# Tuning a minibinder against a Caballeronia metal ABC transporter ATPase

Target sequence: MGLGMQIACLGFASPGEVERDAGAELVLLSRTAGDILDCHLTVESYDDESGRRLHRARLDMVTCDLELLPGPGMTDAESRVAIHRAFEHAEHVLRERGSGR

Starting binder: DPEEEFKRAVKIVKALVKIFGDAIDSVDFSLYEDGSLLLAFNYEGELVALLFSVDEDGGVKVRAVTREAYRELRSPEPLYSDSFDIDLLKALAQ

Modelled complex:
Amino acid sequence: MGLGMQIACLGFASPGEVERDAGAELVLLSRTAGDILDCHLTVESYDDESGRRLHRARLDMVTCDLELLPGPGMTDAESRVAIHRAFEHAEHVLRERGSGR
Amino acid sequence: DPEEEFKRAVKIVKALVKIFGDAIDSVDFSLYEDGSLLLAFNYEGELVALLFSVDEDGGVKVRAVTREAYRELRSPEPLYSDSFDIDLLKALAQ
Repeated sequence: MGLGMQIACLGFASPGEVERDAGAELVLLSRTAGDILDCHLTVESYDDESGRRLHRARLDMVTCDLELLPGPGMTDAESRVAIHRAFEHAEHVLRERGSGR
Repeated sequence: DPEEEFKRAVKIVKALVKIFGDAIDSVDFSLYEDGSLLLAFNYEGELVALLFSVDEDGGVKVRAVTREAYRELRSPEPLYSDSFDIDLLKALAQ
């Protein structure tokens, strides 16, 4: 069984945008995530105090040794960009963990 | 609704093409009775398969499945299967 991801969408009328972008990003992450058991993507859509629509994406990973690797929230006006940055950060974390071997 | 599920598959394939570009030349698509959607394509010489499903809490789940699991998933007959060939993928990339 391959790398799985749970997706939680908050504040969206339709989670389809998140689903499609997250799927593509999961393909890329799975190539570098040999020791990851599972991950959880949370994407929140909200209006800031000035009425501007923002998106915050966070990707948390669990290693095969059951270690939690929490991700920072990534914020952008576009959900696609927030999601990409969350995955980009996760890939960086995995690279850093592998570089000390 | 098959028409809505096809539209969903088209949107996902568009995102794949936007990210992977000409590195993929076709995408196989299968829709199952439980609402699961399986997409498969070759990327860098390896089979890549994504299973999109809804969990019991109504959340969306995506899994990158192995070649072995992909074969097993196709053993039960899907409700519908189709392919996006290179010409259709190019049209979707516009």

The target is a metal ABC transporter ATPase from Caballeronia, possibly a single domain of it, and the binder has 94 residues. All structures and binding effects here are computed, not measured, and may be mistaken.

The site has two parts. Target residues Leu3, Met5 and Ile7 form backbone hydrogen bonds with the binder's fourth strand. Beside them, a target helix presents a nonpolar stretch from Gly23 to Leu28, with Glu19 and Arg20 at one end and Arg31 at the other. The binder's first helix and its sheet both rest against this helix.

Each trial alters the working design, meaning the best so far, and is compared with it.

## 1. R63E + S81R

Binder Arg63, on the fourth strand, lies against target Met1, Gly2 and Gly4 and hydrogen bonds to the Gly2 backbone. Ser81, on the fifth strand, makes no lasting target contact.

The ranking is about the same, and neither change is kept. Glu63 touches only Gly4, while Arg81 stays out of the interface. The arginine's extra contacts at position 63 appear dispensable.

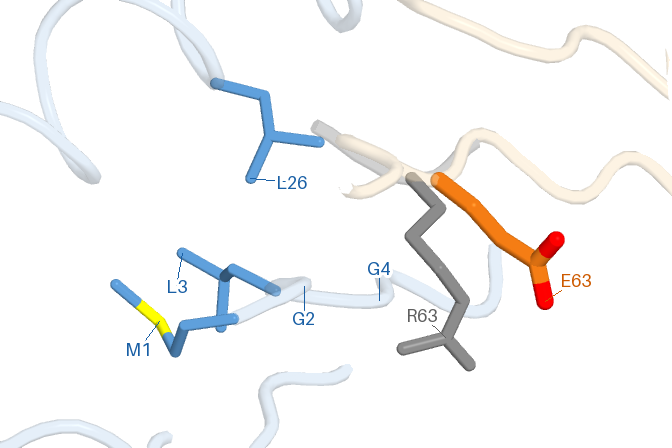
R63E beside target Met1, Gly2 and Gly4, with the old side chain gray, the new one orange and target residues blue. Dashes in these pictures mark polar contacts in a single prediction; some don't hold up in repeat predictions, and the text doesn't count them.

## 2. L50Y + R63Y

Leu50, on the binder's third strand, covers target Gly23 and Val27, and Arg63 meets the start of the target chain.

The predicted loss is large, and no reliable binding arrangement emerges. A tyrosine may be too bulky where Leu50 closely approaches the target helix, although the two changes cannot be separated.

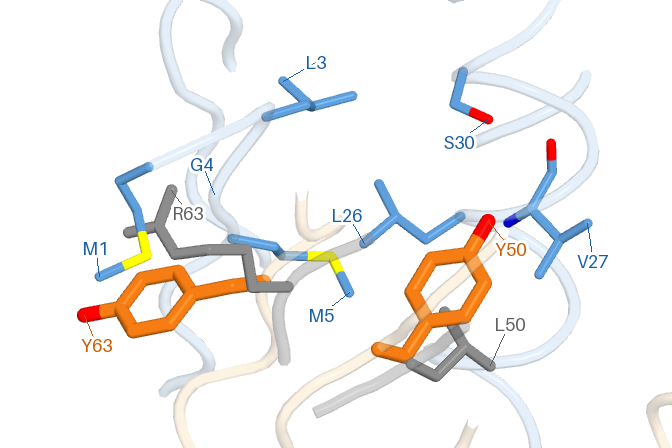
R63Y and L50Y with target residues including Met1, Gly4, Leu26 and Val27.

## 3. A15E + L50S

Ala15, in the binder's first helix, touches target Arg20, while Leu50 sits over Gly23 and Val27.

The calculation strongly disfavors the pair and cannot place the binder with confidence. Glutamate near an arginine looks attractive, but serine at position 50 would remove nonpolar surface from the middle of the interface. That plausibly outweighs any charge pairing, or Glu15 may itself fit poorly.

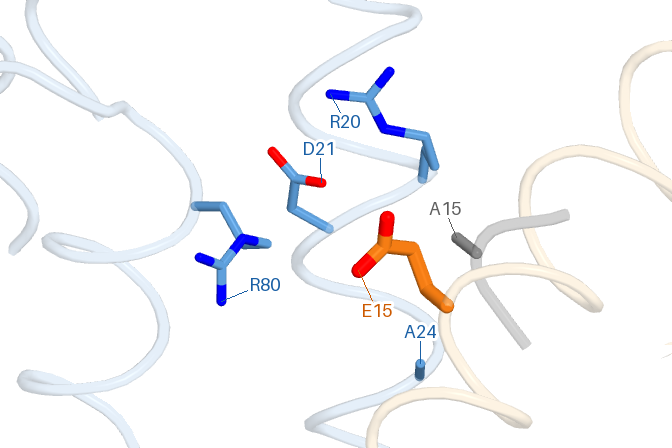
A15E with target Arg20, Asp21, Ala24 and Arg80.

## 4. R8Q + R63K

Arg8, in the binder's first helix, forms a salt bridge with target Glu19. Arg63 contacts target Met1, Gly2 and Gly4.

This variant ranks far worse, and its position on the target is uncertain. Since position 63 has already tolerated a charge reversal, suspicion falls on Gln8, which has no charge to pair with Glu19.

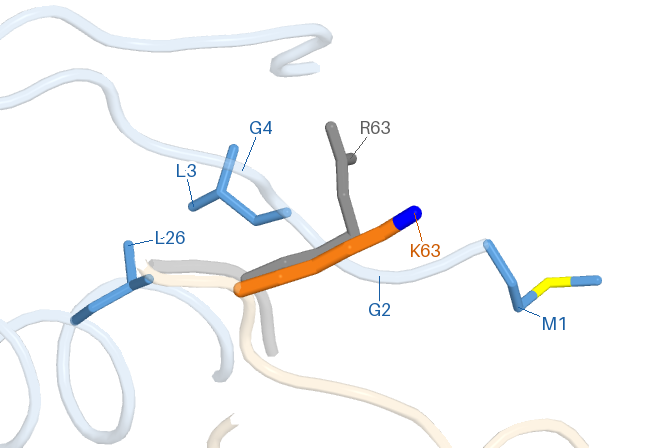
R63K with target Met1 through Gly4 and Leu26.

## 5. K61V + V62W

On the binder's fourth strand, Lys61 lies against target Gln6. Val62 pairs with the backbone of target Met5 and touches both Met5 and Leu26.

The result is a predicted loss, with no dependable model of the complex. Neighboring strand residues point in opposite directions, and position 62 faces the target helix, where tryptophan is probably too large. Removing Lys61 may also contribute.

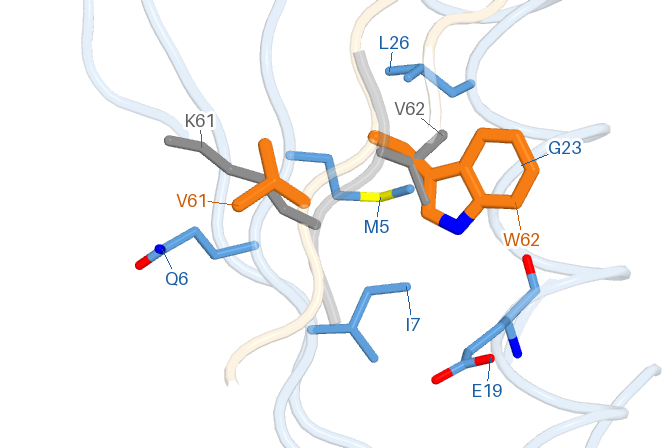
V62W and K61V with target residues including Met5, Gln6, Gly23 and Leu26.

## 6. F20W + R63N

Phe20, in the binder's first helix, rests on target Val27 and Leu28. Arg63 lies along the target's first residues.

The pair ranks worse and leaves the binding geometry unresolved. The larger tryptophan ring may not fit the patch that phenylalanine covers, and asparagine is generally a poor strand former. Either could be responsible.

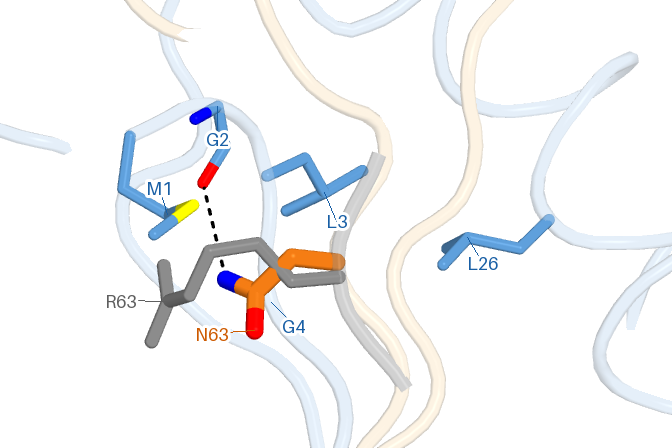
R63N with target Met1 through Gly4 and Leu26.

## 7. R8N + E44D

Binder Arg8 and the loop residue Glu44 form salt bridges with target Glu19 and Arg31, respectively, at opposite ends of the target helix.

A large predicted loss follows, without a trustworthy placement. Asparagine removes one charge and aspartate shortens the reach of the other, so both bridges may suffer at once. The starting binder is still the working design.

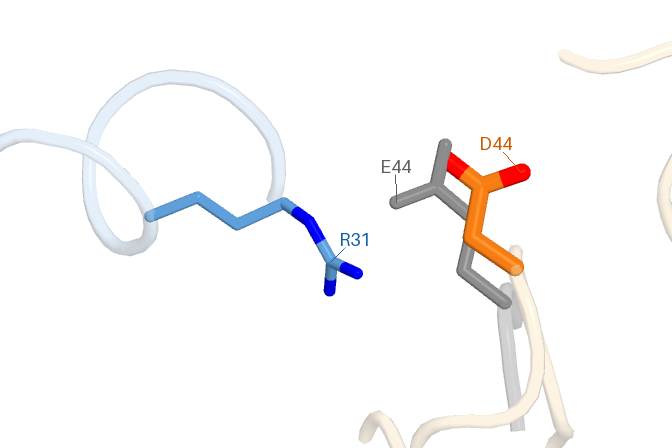
E44D with target Arg31.

## 8. A64V + A69E

Ala64, on the binder's fourth strand, pairs with the backbone of target Leu3 and touches Leu26. Ala69, in the second helix, has no persistent contact.

The calculation favors this pair, and both changes enter the working design. Val64 keeps the same partners, while Glu69 only grazes target Gly2. Valine suits a strand and offers Leu26 more nonpolar surface, a plausible explanation, though its effect is not isolated.

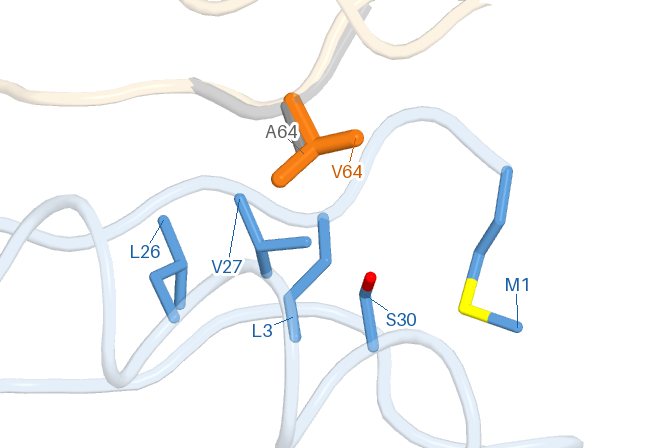
A64V with target Met1, Leu3, Leu26, Val27 and Ser30.

## 9. R8D + V60E

Binder Arg8 pairs with target Glu19. Val60, on the fourth strand, touches that same glutamate and target Ile7, with which it shares a backbone hydrogen bond.

The variant ranks worse and is set aside. Asp8 has no steady partner, and Glu60 keeps the backbone bond but brings its negative charge close to Glu19. Elsewhere, binder Val62 gains contact with Gly23 and Thr66 loses Met1. Replacing attraction with repulsion around Glu19 is the likely cost.

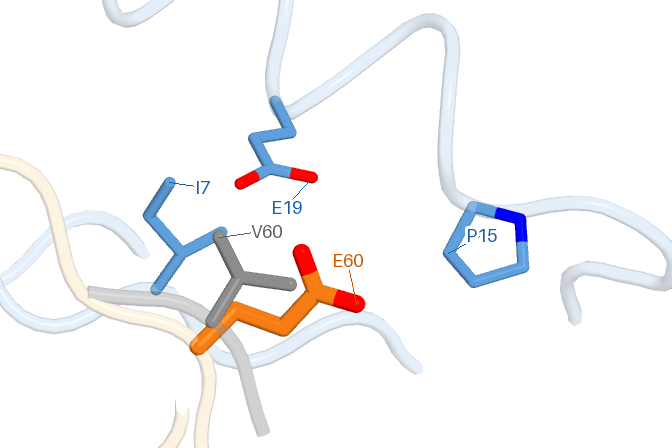
V60E with target Ile7, Pro15 and Glu19.

## 10. I12N + V60H

Ile12, in the binder's first helix, leans on target Arg20, and Val60 contacts target Ile7 and Glu19.

This is a predicted gain, and both changes are carried forward. His60 retains the Ile7 contacts, reaches Pro15 and hydrogen bonds to Glu19, while Asn12 still touches Arg20. Farther away, binder Val64 adds target Val27, and Glu69 hydrogen bonds to the Gly2 backbone. Giving Glu19 a polar partner may help, but the credit belongs to the pair.

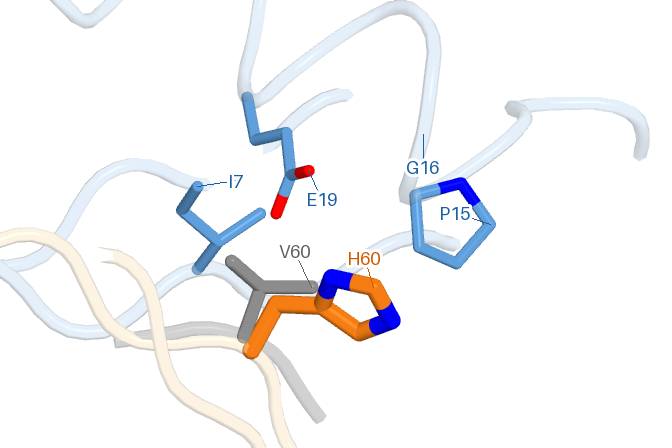
V60H with target Ile7, Pro15, Gly16 and Glu19.

## 11. D1S + V64L

Binder Asp1 has no regular contact with the target. Val64 pairs with the target's Leu3 backbone and touches Leu26 and Val27.

The ranking hardly moves, so the working design stands. Leu64 has the same partners as valine, and the bond from binder Glu69 to Gly2 disappears. The extra carbon seems to fit without adding anything useful.

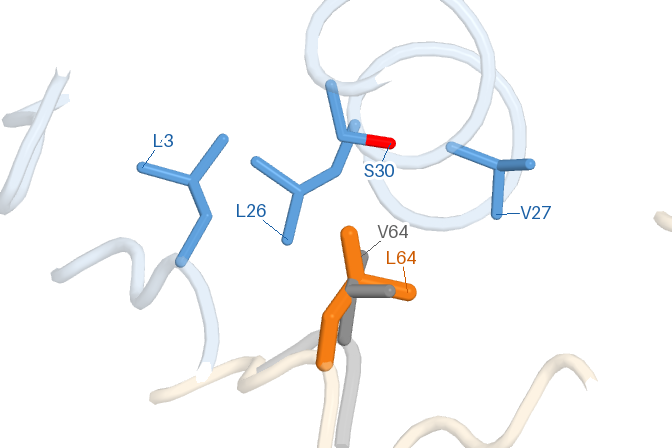
V64L with target Leu3, Leu26, Val27 and Ser30.

## 12. A15G + V62I

Binder Ala15 touches target Arg20. Val62 hydrogen bonds to the target's Met5 backbone and lies against Met5 and Leu26.

The variant ranks better and becomes the working design. Ile62 keeps those contacts and adds Ile7, Glu19 and Ala22, whereas Gly15 only brushes Arg20 and Ala24. Binder Asn12 trades its packing against Arg20 for a hydrogen bond to that residue's backbone.

Other shifts are mixed: the charge of binder Lys11 no longer crowds Arg20, Lys18 approaches the like-charged target Arg80, and Phe52 loses Gly23. Isoleucine probably fills space that valine leaves open and tryptophan would overfill, though glycine may also let the helix settle differently.

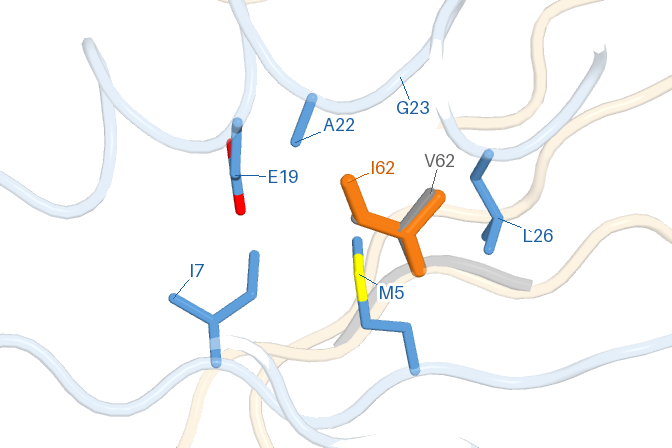
V62I with target Met5, Ile7, Glu19, Ala22, Gly23 and Leu26.

## 13. S53T + K61R

Ser53, on the binder's third strand, has no stable target contact, while Lys61 lies against target Gln6.

The calculation shows no clear preference, and the changes are dropped. Thr53 remains uninvolved and Arg61 still meets Gln6, so these similar side chains seem to do the same jobs. A new hydrogen bond from binder Asn12 to Glu19 brings no evident benefit.

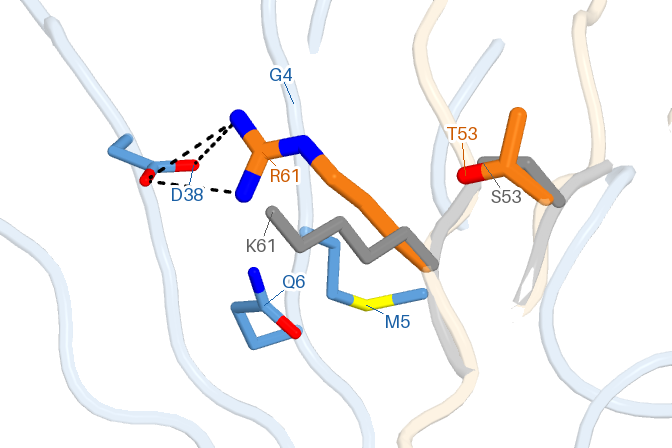
K61R and S53T with target Gly4, Met5, Gln6 and Asp38.

## 14. K11E + K61R

Lys11, in the binder's first helix, touches target Arg20, and Lys61 touches target Gln6.

This pair ranks level with the working design and is not adopted. Glu11 forms a salt bridge with Arg20, and Arg61 keeps the Gln6 contact. The bridge may earn little because water already solvates both charges well.

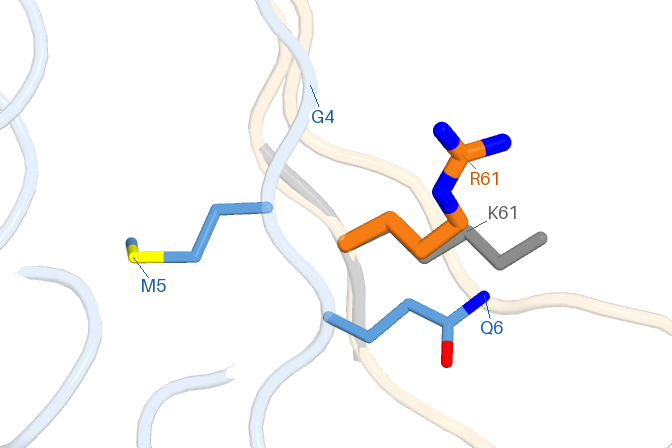
K61R with target Gly4, Met5 and Gln6.

## 15. K11E + V64I

Binder Lys11 rests against target Arg20. Val64, besides its backbone bond to target Leu3, now touches Leu26, Val27 and Ser30.

Neither a gain nor a loss is predicted, and the working design stays. The Glu11 salt bridge forms again, while Ile64 gains packing against Leu3 and loses Ser30. Valine, leucine and isoleucine appear roughly interchangeable here.

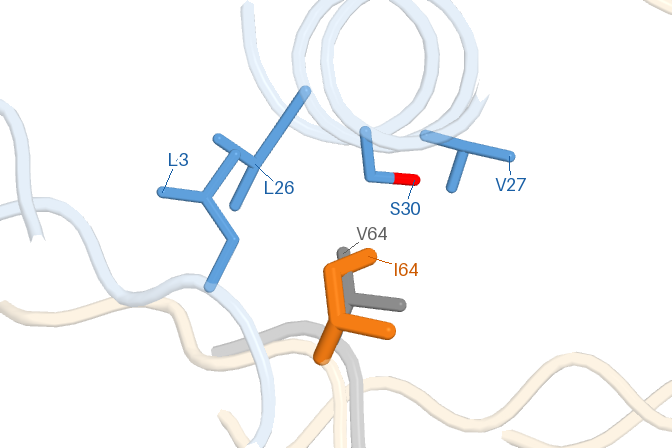
V64I with target Leu3, Leu26, Val27 and Ser30.

## 16. E46P + V64F

Glu46, on the binder's third strand, makes only slight contact with target Arg31. Val64 sits among target Leu3, Leu26, Val27 and Ser30.

The pair is heavily disfavored by the calculation. Phe64 adds packing against Gly2 and Leu3, and Pro46 has no steady partner. Across the binder's sheet, Tyr43 loses Arg31, Val48 loses Val27 and Leu50 loses Gly23. The ring may wedge the sheet off the target helix, or proline, which lacks a backbone NH, may distort its strand.

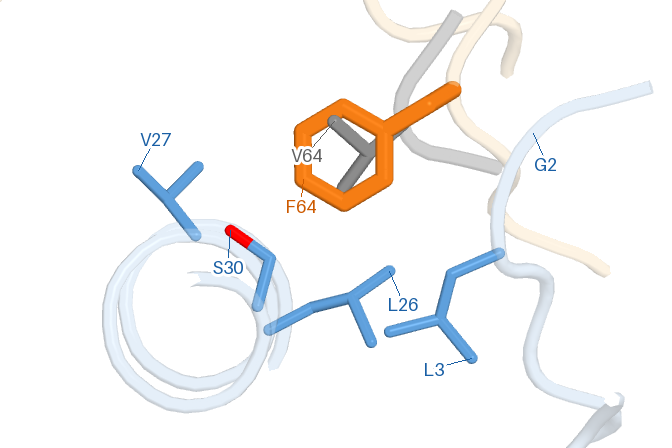
V64F with target Gly2, Leu3, Leu26, Val27 and Ser30.

## 17. E33P + R63K

Glu33 lies in a binder loop with no lasting target contact. Arg63 now touches target Met1 and Gly4.

The ranking is essentially unchanged, and neither change is retained. Pro33 stays clear and Lys63 meets Gly2 and Gly4, while binder Thr66 replaces Glu69 against Met1. Tolerance of lysine here suggests that R8Q drives the predicted loss in trial 4, although the surrounding design differs.

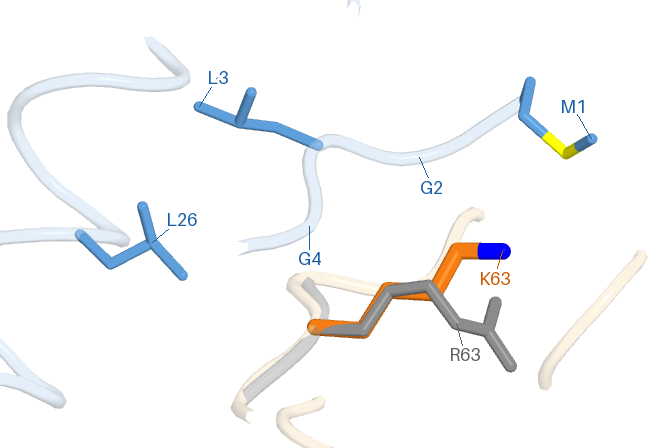
R63K beside target Met1 through Gly4 and Leu26.

## 18. N12D + Y43E

Binder Asn12 hydrogen bonds to the backbone of target Arg20, and Tyr43, on the second strand, lies against target Arg31.

The two designs rank about equally, so the working design is kept. Asp12 forms a salt bridge with Arg20 and touches Gly16 and the like-charged Glu17, while Glu43 pairs with Arg31.

Contacts along the binder's first helix rearrange. Lys14 pairs with target Glu17, the Gly15 backbone bonds to Asp21 and Ile19 reaches Leu28, but Arg8 loses Glu19, Lys11 loses Arg20 and Leu16 loses Ala24. These exchanges apparently cancel.

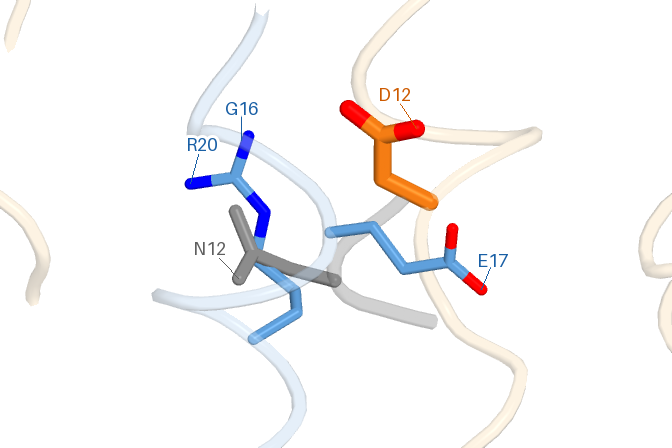
N12D with target Gly16, Glu17 and Arg20, the old binder overlaid on the new pose.

## What the target wants from a binder

The best design is the one from trial 12. It carries I12N + A15G + V60H + V62I + A64V + A69E, ranks far better than the start and has a confidently predicted interface.

Final binder: DPEEEFKRAVKNVKGLVKIFGDAIDSVDFSLYEDGSLLLAFNYEGELVALLFSVDEDGGHKIRVVTREEYRELRSPEPLYSDSFDIDLLKALAQ

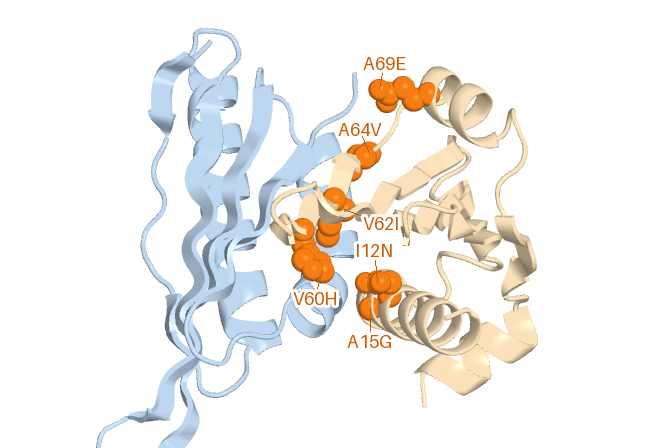
The whole final complex, with the target pale blue, the binder pale orange and side chains that differ from the start as orange spheres.

The predictions favor a binder strand whose positions 60, 62 and 64 pair with the backbones of target Ile7, Met5 and Leu3. The preferred combination has histidine at 60, hydrogen bonding to target Glu19, isoleucine at 62 and a medium aliphatic side chain at 64. Each arrives with a second change, so these individual preferences are inferences.

Against the target helix, the favored designs keep nonpolar binder residues at 16, 19, 20, 48 and 50, flanked by Arg8 facing target Glu19 and Glu44 facing target Arg31. Binder positions 11, 61 and 63 accept some other charged residues, and additional salt bridges to Arg20 bring no predicted gain.

The calculation disfavors variants that put large aromatic rings at binder positions 50, 62 or 64, tryptophan at 20, serine at 50 or proline in the third strand. It also disfavors those that replace Arg8 or set an acid beside target Glu19. Overall, it prefers modest increases in nonpolar bulk that leave the strand pairing and helix contacts intact.